# Fitting an antibody to a DsrE/DsrF-like protein

A protein surface that mixes charged side chains, exposed backbone and nonpolar patches poses a chemical problem: a binder must cover the greasy parts while replacing the water it strips from the polar ones. Here the target is a DsrE/DsrF-like family protein from Clostridiales Family XVII. Incertae Sedis, and the binder is an antibody Fv. All structures and binding effects below are computed, not measured.

Target sequence: MVLRNIVNLMHEMPDLFIELVVHGAGLSLAVATETTLKDEIADLQDKGVTIAVCQNTMQAQNLTASDLLPGMTMVRAGIAEIVRRQQEGFSYVKP

Starting design: VH: QVQLVQSGAEVKKPGASVKVSCKASGYTFDNSRINWVRQATGQGLEWMGWMNPYTGKTGYAQKFQGRVTMTRNTSISTAYMELSSLRSEDTAVYYCARIDFGQTPVLARAMDVWGQGTTVTVSS VL: QSVLTQPPSVSAAPGQKVTISCSGSSSNIGRLFVYWYQQLPGTAPKLLIYSNNYRASGIPDRFSGSKSGTSATLGITGLQTGDEADYYCGTFDPDDNYRWVFGGGTKLTVL

The two are predicted to dock like this:
């Protein structure tokens, strides 16, 4: 559902900058051995979506960058990244 | 240093195939996508296709569909482009270029680093 | 034939300003980001402008990009002889097999 909504958004507005911030329980989307959406995530990256992963959540789960799918951007705290992007003029959309 | 280094010049006869390599260094190969673009002498840039090093997925321009194959060897961070059934019109410089999934969303779609080019000459 | 139309050549004297146009349609420039590449003689293309108006790393601010409607423009002020190059606009379409389309290129001569 979430990934389909992002694809639909890009189809309607292909000149947007899109960052998917993964934090909390959503971290499993980015963990290579846990995710069921590897191909869908790669497709989003191919479309130019930046996928940011919360390091605080990784630390809490004893995960490192090598546990993630390739091409992830690491941010210390997911909520801070969301606030920072809104200060830069990004719109926030909770899926 | 982020670099793409391509294989050397090739001279081929019509009907042959050519395989050009593009070795990446200074970054994580799987974090990028590799595009191939060619340029005939005195002509413009012509996009040929792209390849995802992580999944192996490709997409080819319609003009090259059926004649081009883009592959990789991730263990040596190398992309390949093979063009078959060569004709004199395929004489060109062939470039690889990466799209890197950088830290900023605004750059995520740009071909920011290019190989030096590989001259392929097709002559009888 | 590219769907992105550029003038084949432009020229100006050192220190002057030049603009290079890239004309397209609602299906490309009108909805997609525009990119500009500089190709110095005998070299590979180099990213100059990305996402309509952002300068690539190391590109001086006398280079600028803009987009209006179905046209994009590369501006170069304070022309130097080292700016003699071919300039290409391009678009990336994530909905069309991640296709790149380039303009036909513009040769800039600094007289």
């Amino acid at each position: 559902m979430v990934l389909r909504n992002i694809v639909n958004l890009m189809h309607e507005m292909p000149d947007l900058f899109i960052e998917l911030v993964v934090h909390g329980a959503g971290l499993s989307l980015a963990v290579a051995t846990e995710t069921t959406l590897k191909d869908e995530i790669a497709d989003l990256q191919d479309k130019g979506v930046t996928i940011a992963v919360c390091q605080n959540t990784m630390q809490a789960q004893n995960l490192t960058a090598s546990d993630l799918l390739p091409g992830m951007t690491m941010v210390r705290a997911g909520i801070a990244e969301i606030v920072r992007r809104q200060q830069e003029g990004f719109s926030y959309v909770k899926p | 240093q982020v670099q793409l280094v391509q294989s050397g010049a090739e001279v081929k006869k019509p009907g042959a195939s050519v395989k050009v390599s593009c070795k990446a260094s200074g970054y994580t190969f799987d974090n990028s996508r590799i595009n191939w673009v060619r340029q005939a002498t005195g002509q413009g840039l012509e996009w040929m296709g792209w390849m995802n090093p992580y999944t192996g997925k490709t997409g080819y321009a319609q003009k090259f569909q059926g004649r081009v194959t883009m592959t990789r060897n991730t263990s040596i961070s190398t992309a390949y482009m093979e063009l078959s059934s060569l004709r004199s019109e395929d004489t060109a410089v062939y470039y690889c270029a990466r799209i890197d999934f950088g830290q900023t969303p605004v750059l995520a779609r740009a071909m920011d680093v290019w190989g030096q080019g590989t001259t392929v000459t097709v002559s009888s | 034939q590219s769907v992105l139309t550029q003038p084949p050549s432009v020229s100006a004297a050192p220190g002057q300003k030049v603009t290079i146009s890239c004309s397209g349609s609602s299906s490309n420039i009108g909805r997609l980001f525009v990119y500009w590449y500089q190709q110095l003689p005998g070299t590979a293309p180099k990213l100059l402008i990305y996402s309509n108006n952002y300068r690539a790393s190391g590109i001086p601010d006398r280079f600028s990009g803009s987009k209006s409607g179905t046209s994009a423009t590369l501006g170069i002020t304070g022309l130097q002889t080292g700016d003699e190059a071919d300039y290409y606009c391009g678009t990336f379409d994530p909905d069309d097999n991640y296709r790149w389309v380039f303009g036909g290129g513009t040769k800039l001569t600094v007289l």

Binder residues carry the prefix VH or VL, and unprefixed residues belong to the target. Numbering runs sequentially along each chain and follows no antibody scheme.

## CDR-H2 and CDR-L3

Is there reason to worry that VH Y54V might harm binding?

Yes, binding is predicted to worsen, so the starting design stays. The mutation trades a large aromatic side chain in CDR-H2 for a short, branched one. Neither design can be placed reliably on the target, so contacts cannot explain the difference.

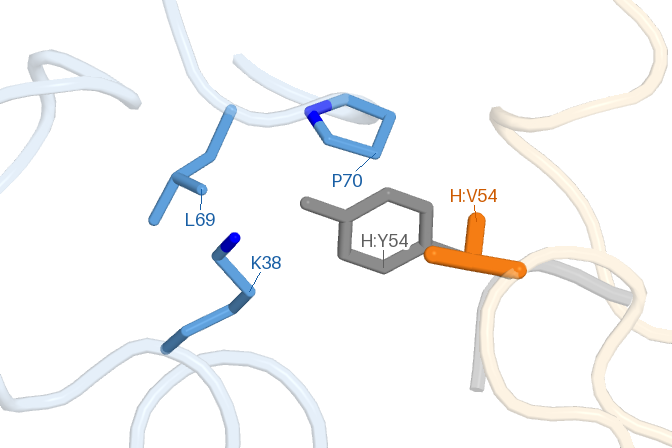
VH Y54V is shown with the old side chain in gray, the new one in orange, and target K38, L69 and P70 in blue. In every panel, a dashed line is a polar contact in that particular model; a bond that most other predictions lack is treated as absent in the text.

Does the VL Y98K variant bind better or worse than the starting design?

Better; predicted binding improves. The complex now has a well-defined arrangement, in which this CDR-L3 lysine forms salt bridges with D43 and D46 on a target helix. Its positive charge plausibly suits these acids better than a neutral tyrosine does. The mutation is carried forward.

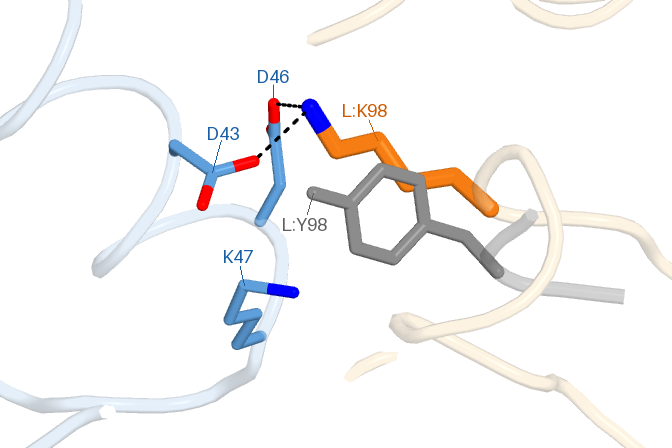
VL Y98K is shown with target D43, D46 and K47.

## CDR-H1

What consequence does VH R33I have for binding?

Predicted binding becomes far weaker, and the mutation is dropped. In the best design so far, VH R33 forms a salt bridge with D46 and hydrogen bonds to Q45 and the backbone of A42. An isoleucine side chain can supply none of these, which may be why the variant has no dependable placement.

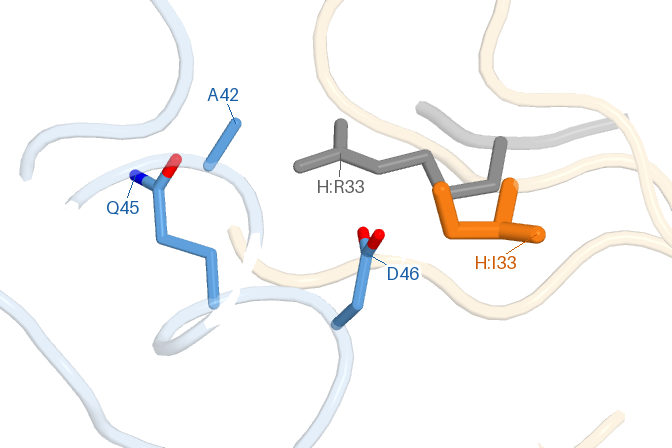
VH R33I is shown with target A42, Q45 and D46.

What happens to binding with VH R33H?

It gets weaker in the prediction, so arginine stays. Histidine touches D46 and hydrogen bonds to it, but this shorter, mostly neutral residue loses the salt bridge and the bonds to A42 and Q45. A new salt bridge from VL K67 to D15 and a hydrogen bond from VL D95 to H11 apparently do not compensate.

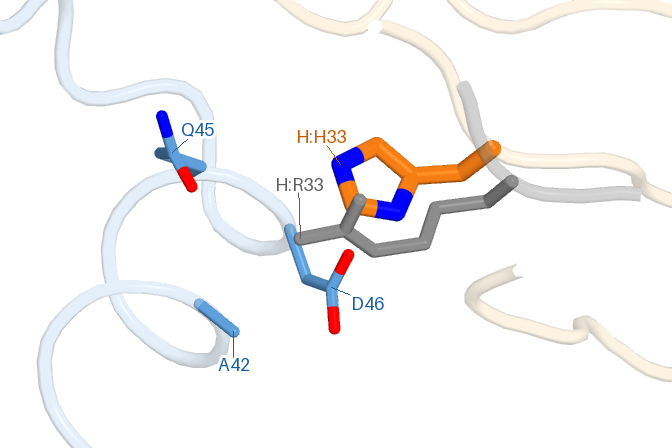
VH R33H is shown with target A42, Q45 and D46.

Suppose VH D30V is introduced. How does binding respond?

Predicted binding stays about the same, and the mutation is not kept. Aspartate and valine both rest against P70 in a target loop, suggesting that this contact does not need a charge. VH R109 gains a hydrogen bond to the L16 backbone without evident benefit.

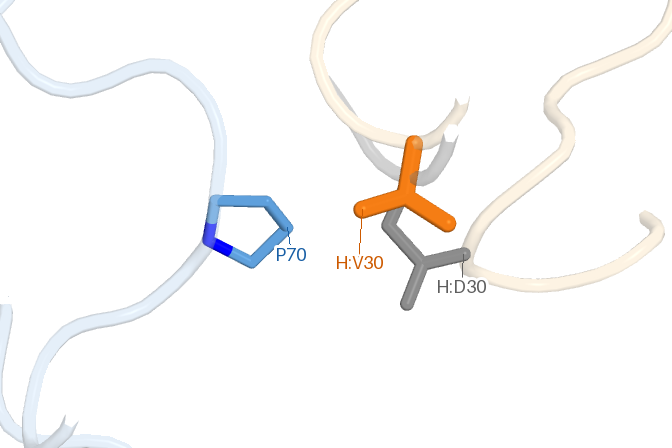
VH D30V is shown with target P70.

## CDR-L1

Could VL R31S wreck binding?

No, in this trial it seems to leave predicted binding alone. Arginine lies against P14, whereas the small serine only grazes P14 and D15, and VH R109 picks up a contact with K47. The arginine's contact appears dispensable in this design, but with nothing gained, it stays.

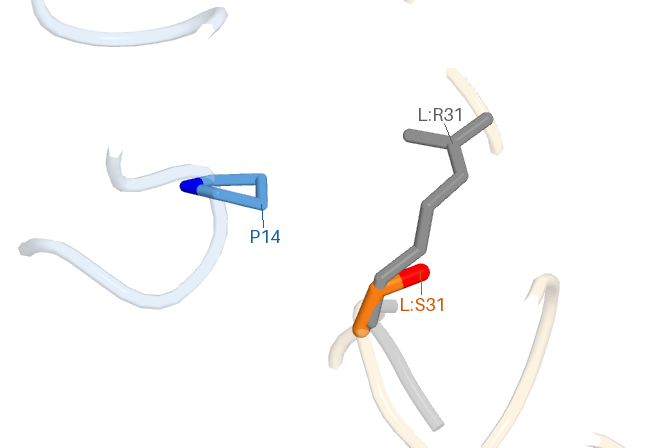
VL R31S is shown with target P14.

Does the VL R31K variant bind better or worse than the best design so far?

Neither; it is predicted to be about the same and is not adopted. Lysine keeps the positive charge but, like serine, only skims P14 and D15. Their similar outcomes suggest that charge at this position matters little in this design.

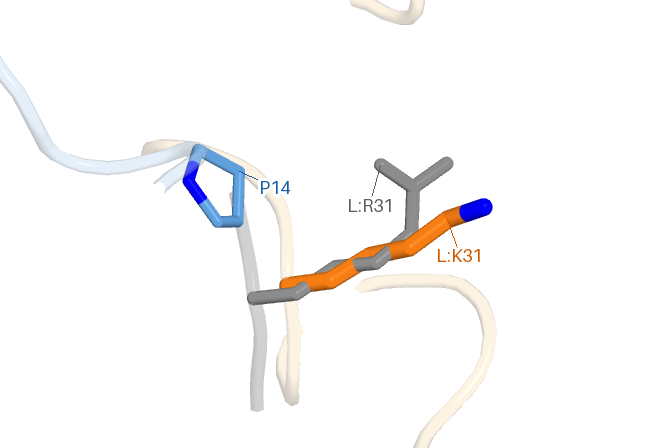
VL R31K is shown with target P14.

## CDR-H2

What does VH Y54M do to binding?

Predicted binding becomes weaker, so tyrosine stays. In the best design so far, the tyrosine sits against K38, L69 and P70, while the methionine variant cannot be positioned with confidence. Since valine also does worse, a broad ring probably offers something that nonpolar character alone does not.

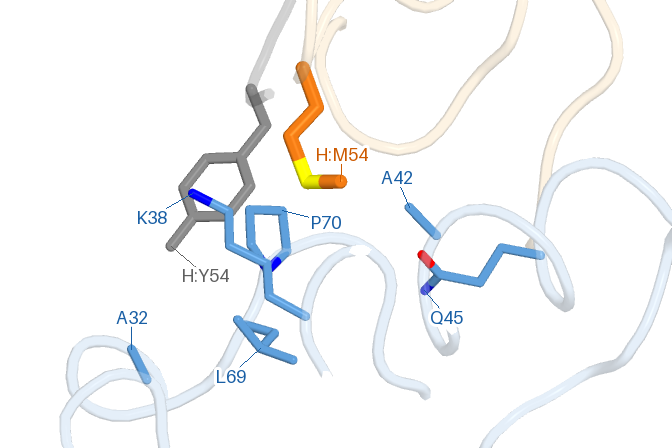
VH Y54M is shown with target A32, K38, A42, Q45, L69 and P70.

What happens if we go with VH N52I?

Binding is predicted to get much weaker, and the mutation is discarded. The asparagine only brushes A42, and the variant has no trustworthy placement, so the contacts do not explain so large a loss. One possibility is that a branched, nonpolar side chain fits poorly beside the acidic helix.

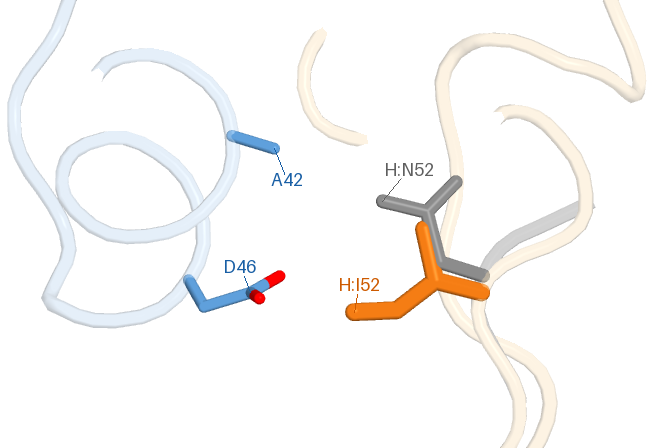
VH N52I is laid onto the earlier design's pose, with target A42 and D46.

## CDR-L1 and CDR-H1

If VL F33Y is introduced, what happens to binding?

Predicted binding stays put, and phenylalanine is retained. Its ring contacts D15 and F17, whereas the more polar tyrosine hardly reaches F17. A new hydrogen bond from VH R109 to the Q45 backbone may offset the lost packing.

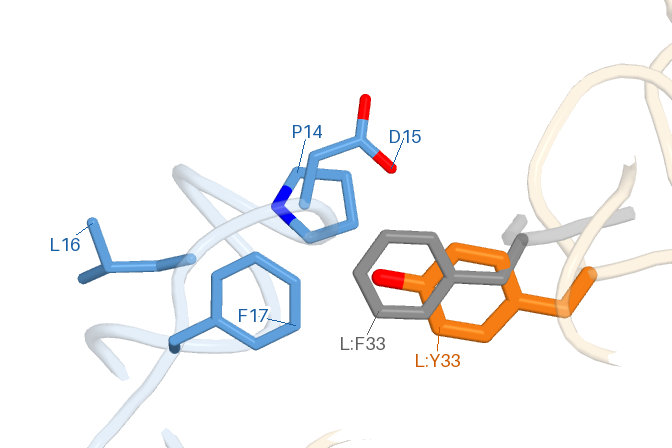
VL F33Y is shown with target P14, D15, L16 and F17.

Should we worry that VH R33K might damage binding?

No, it is predicted to enhance it, and the mutation is carried forward. Lysine gives up arginine's salt bridge and its bonds to A42 and Q45, but stays against D46 and hydrogen bonds to that residue's backbone. Elsewhere, VH N52 now contacts D46, VH R109 bonds to the L16 backbone, and VL D95 bonds to H11.

Given the results for isoleucine and histidine, this position seems to favor a long, positive side chain. The slimmer lysine may let its neighbors settle closer.

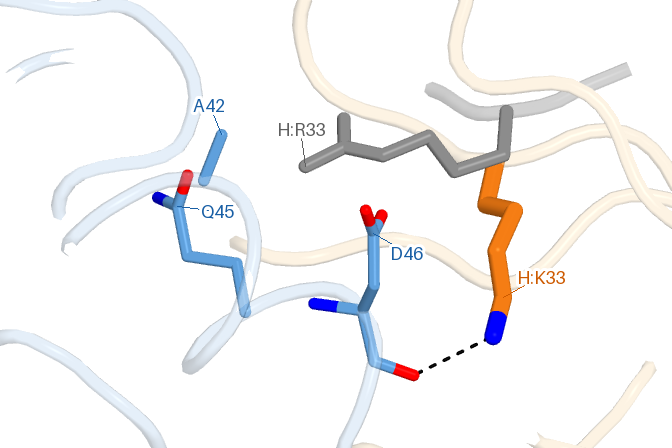
VH R33K is shown with target A42, Q45 and D46.

## CDR-H3 and the light-chain loops

Is the VH V106H variant a better or worse binder than the best design so far?

Better; modelled binding improves, and histidine is kept. Valine at this CDR-H3 position touches only F17, while histidine reaches both F17 and F90. Its larger, flat ring probably covers this aromatic patch more fully.

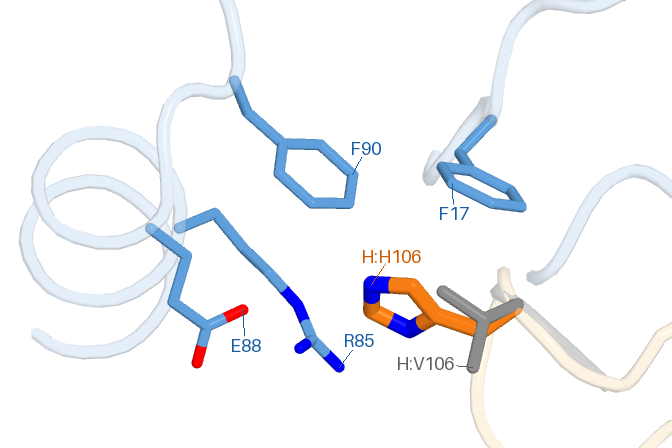
VH V106H is shown with target F17, R85, E88 and F90.

What consequence does VL R31S have now that VH R33K + VH V106H are in place?

Predicted binding becomes weaker, so arginine stays. Serine exchanges the P14 contact for a hydrogen bond between its own backbone and that of D15. Hydrogen bonds disappear between VH R109 and P14, VL P94 and K47, and VL D95 and H11, and VL D96 comes near the like-charged D43.

These costs apparently outweigh a new salt bridge from VH K57 to D43 and a contact between VL P94 and P14. A mutation that is neutral in one design need not be neutral in another.

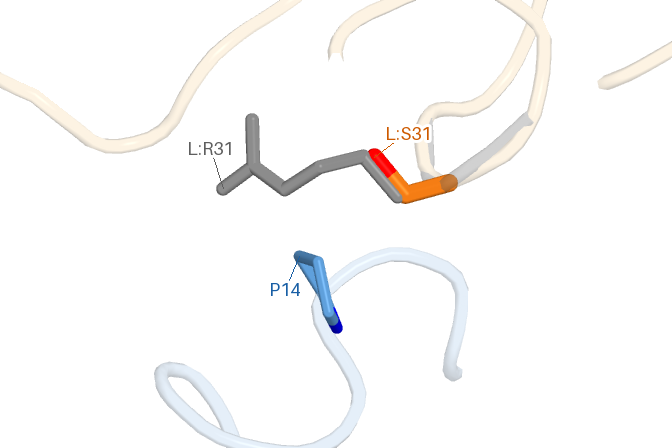
VL R31S is shown with target P14.

What happens to binding with the reversal VL K98Y?

It is predicted to weaken, and lysine remains. Tyrosine still lies against D46 and K47, but offers D43 a hydrogen bond in place of a salt bridge. VL D95 also loses its salt bridge with K47. With the packing partners unchanged, charge pairing is the likely advantage of lysine.

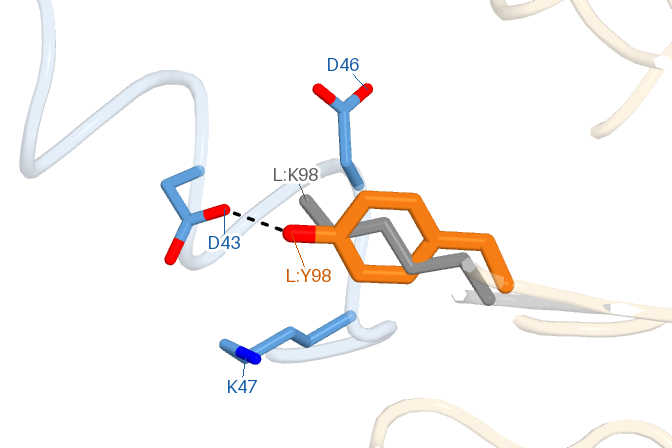
VL K98Y is shown with target D43, D46 and K47.

Suppose VH G102T is introduced. What becomes of binding?

Predicted binding increases, and the mutation is kept. Threonine preserves the hydrogen bond from the CDR-H3 backbone to T73 and adds a contact with G71. It probably fills space that glycine leaves empty, and it may also stiffen the loop, where VH P105 now meets F17.

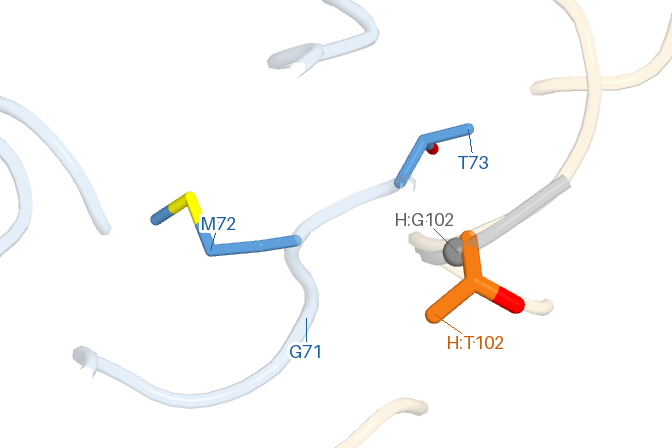
VH G102T is shown with target G71, M72 and T73.

## The whole interface

The best design overall carries VH R33K + VH G102T + VH V106H + VL Y98K. It is predicted to bind far better than the start, with a confidently modelled interface.

Final design: VH: QVQLVQSGAEVKKPGASVKVSCKASGYTFDNSKINWVRQATGQGLEWMGWMNPYTGKTGYAQKFQGRVTMTRNTSISTAYMELSSLRSEDTAVYYCARIDFTQTPHLARAMDVWGQGTTVTVSS VL: QSVLTQPPSVSAAPGQKVTISCSGSSSNIGRLFVYWYQQLPGTAPKLLIYSNNYRASGIPDRFSGSKSGTSATLGITGLQTGDEADYYCGTFDPDDNKRWVFGGGTKLTVL

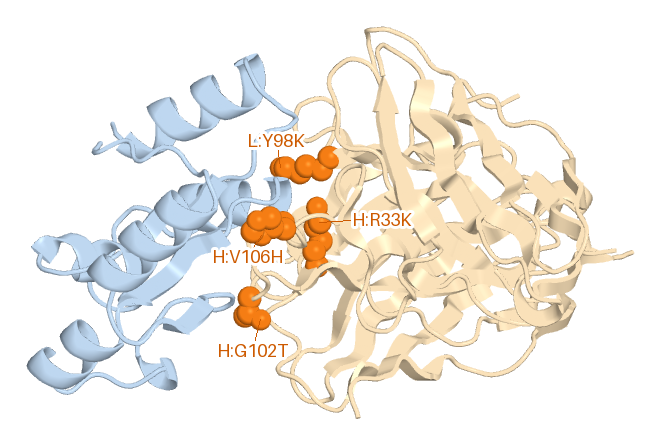
The final complex is shown with the target in pale blue, the binder in pale orange, and side chains that differ from the start as orange spheres.

At the helix bearing D43 and D46, the predictions favor lysines at VH 33 and VL 98, beside an asparagine at VH 52 that hydrogen bonds to D46 in the final design. On the nonpolar patches they favor rings: tyrosine at VH 54 against L69 and P70, and histidine at VH 106 against F17 and F90. Threonine at VH 102 suits the loop at G71 and T73. VH F101, VH P105 and VH R109 also contact the target broadly, though no trial tests them.

The predictions argue against isoleucine or histidine at VH 33, isoleucine at VH 52, aliphatic replacements at VH 54, and tyrosine at VL 98. VH 30 and VL 33 tolerate the mutations tried. At VL 31 they favor keeping arginine against P14, since tolerance for serine there depends on the rest of the interface.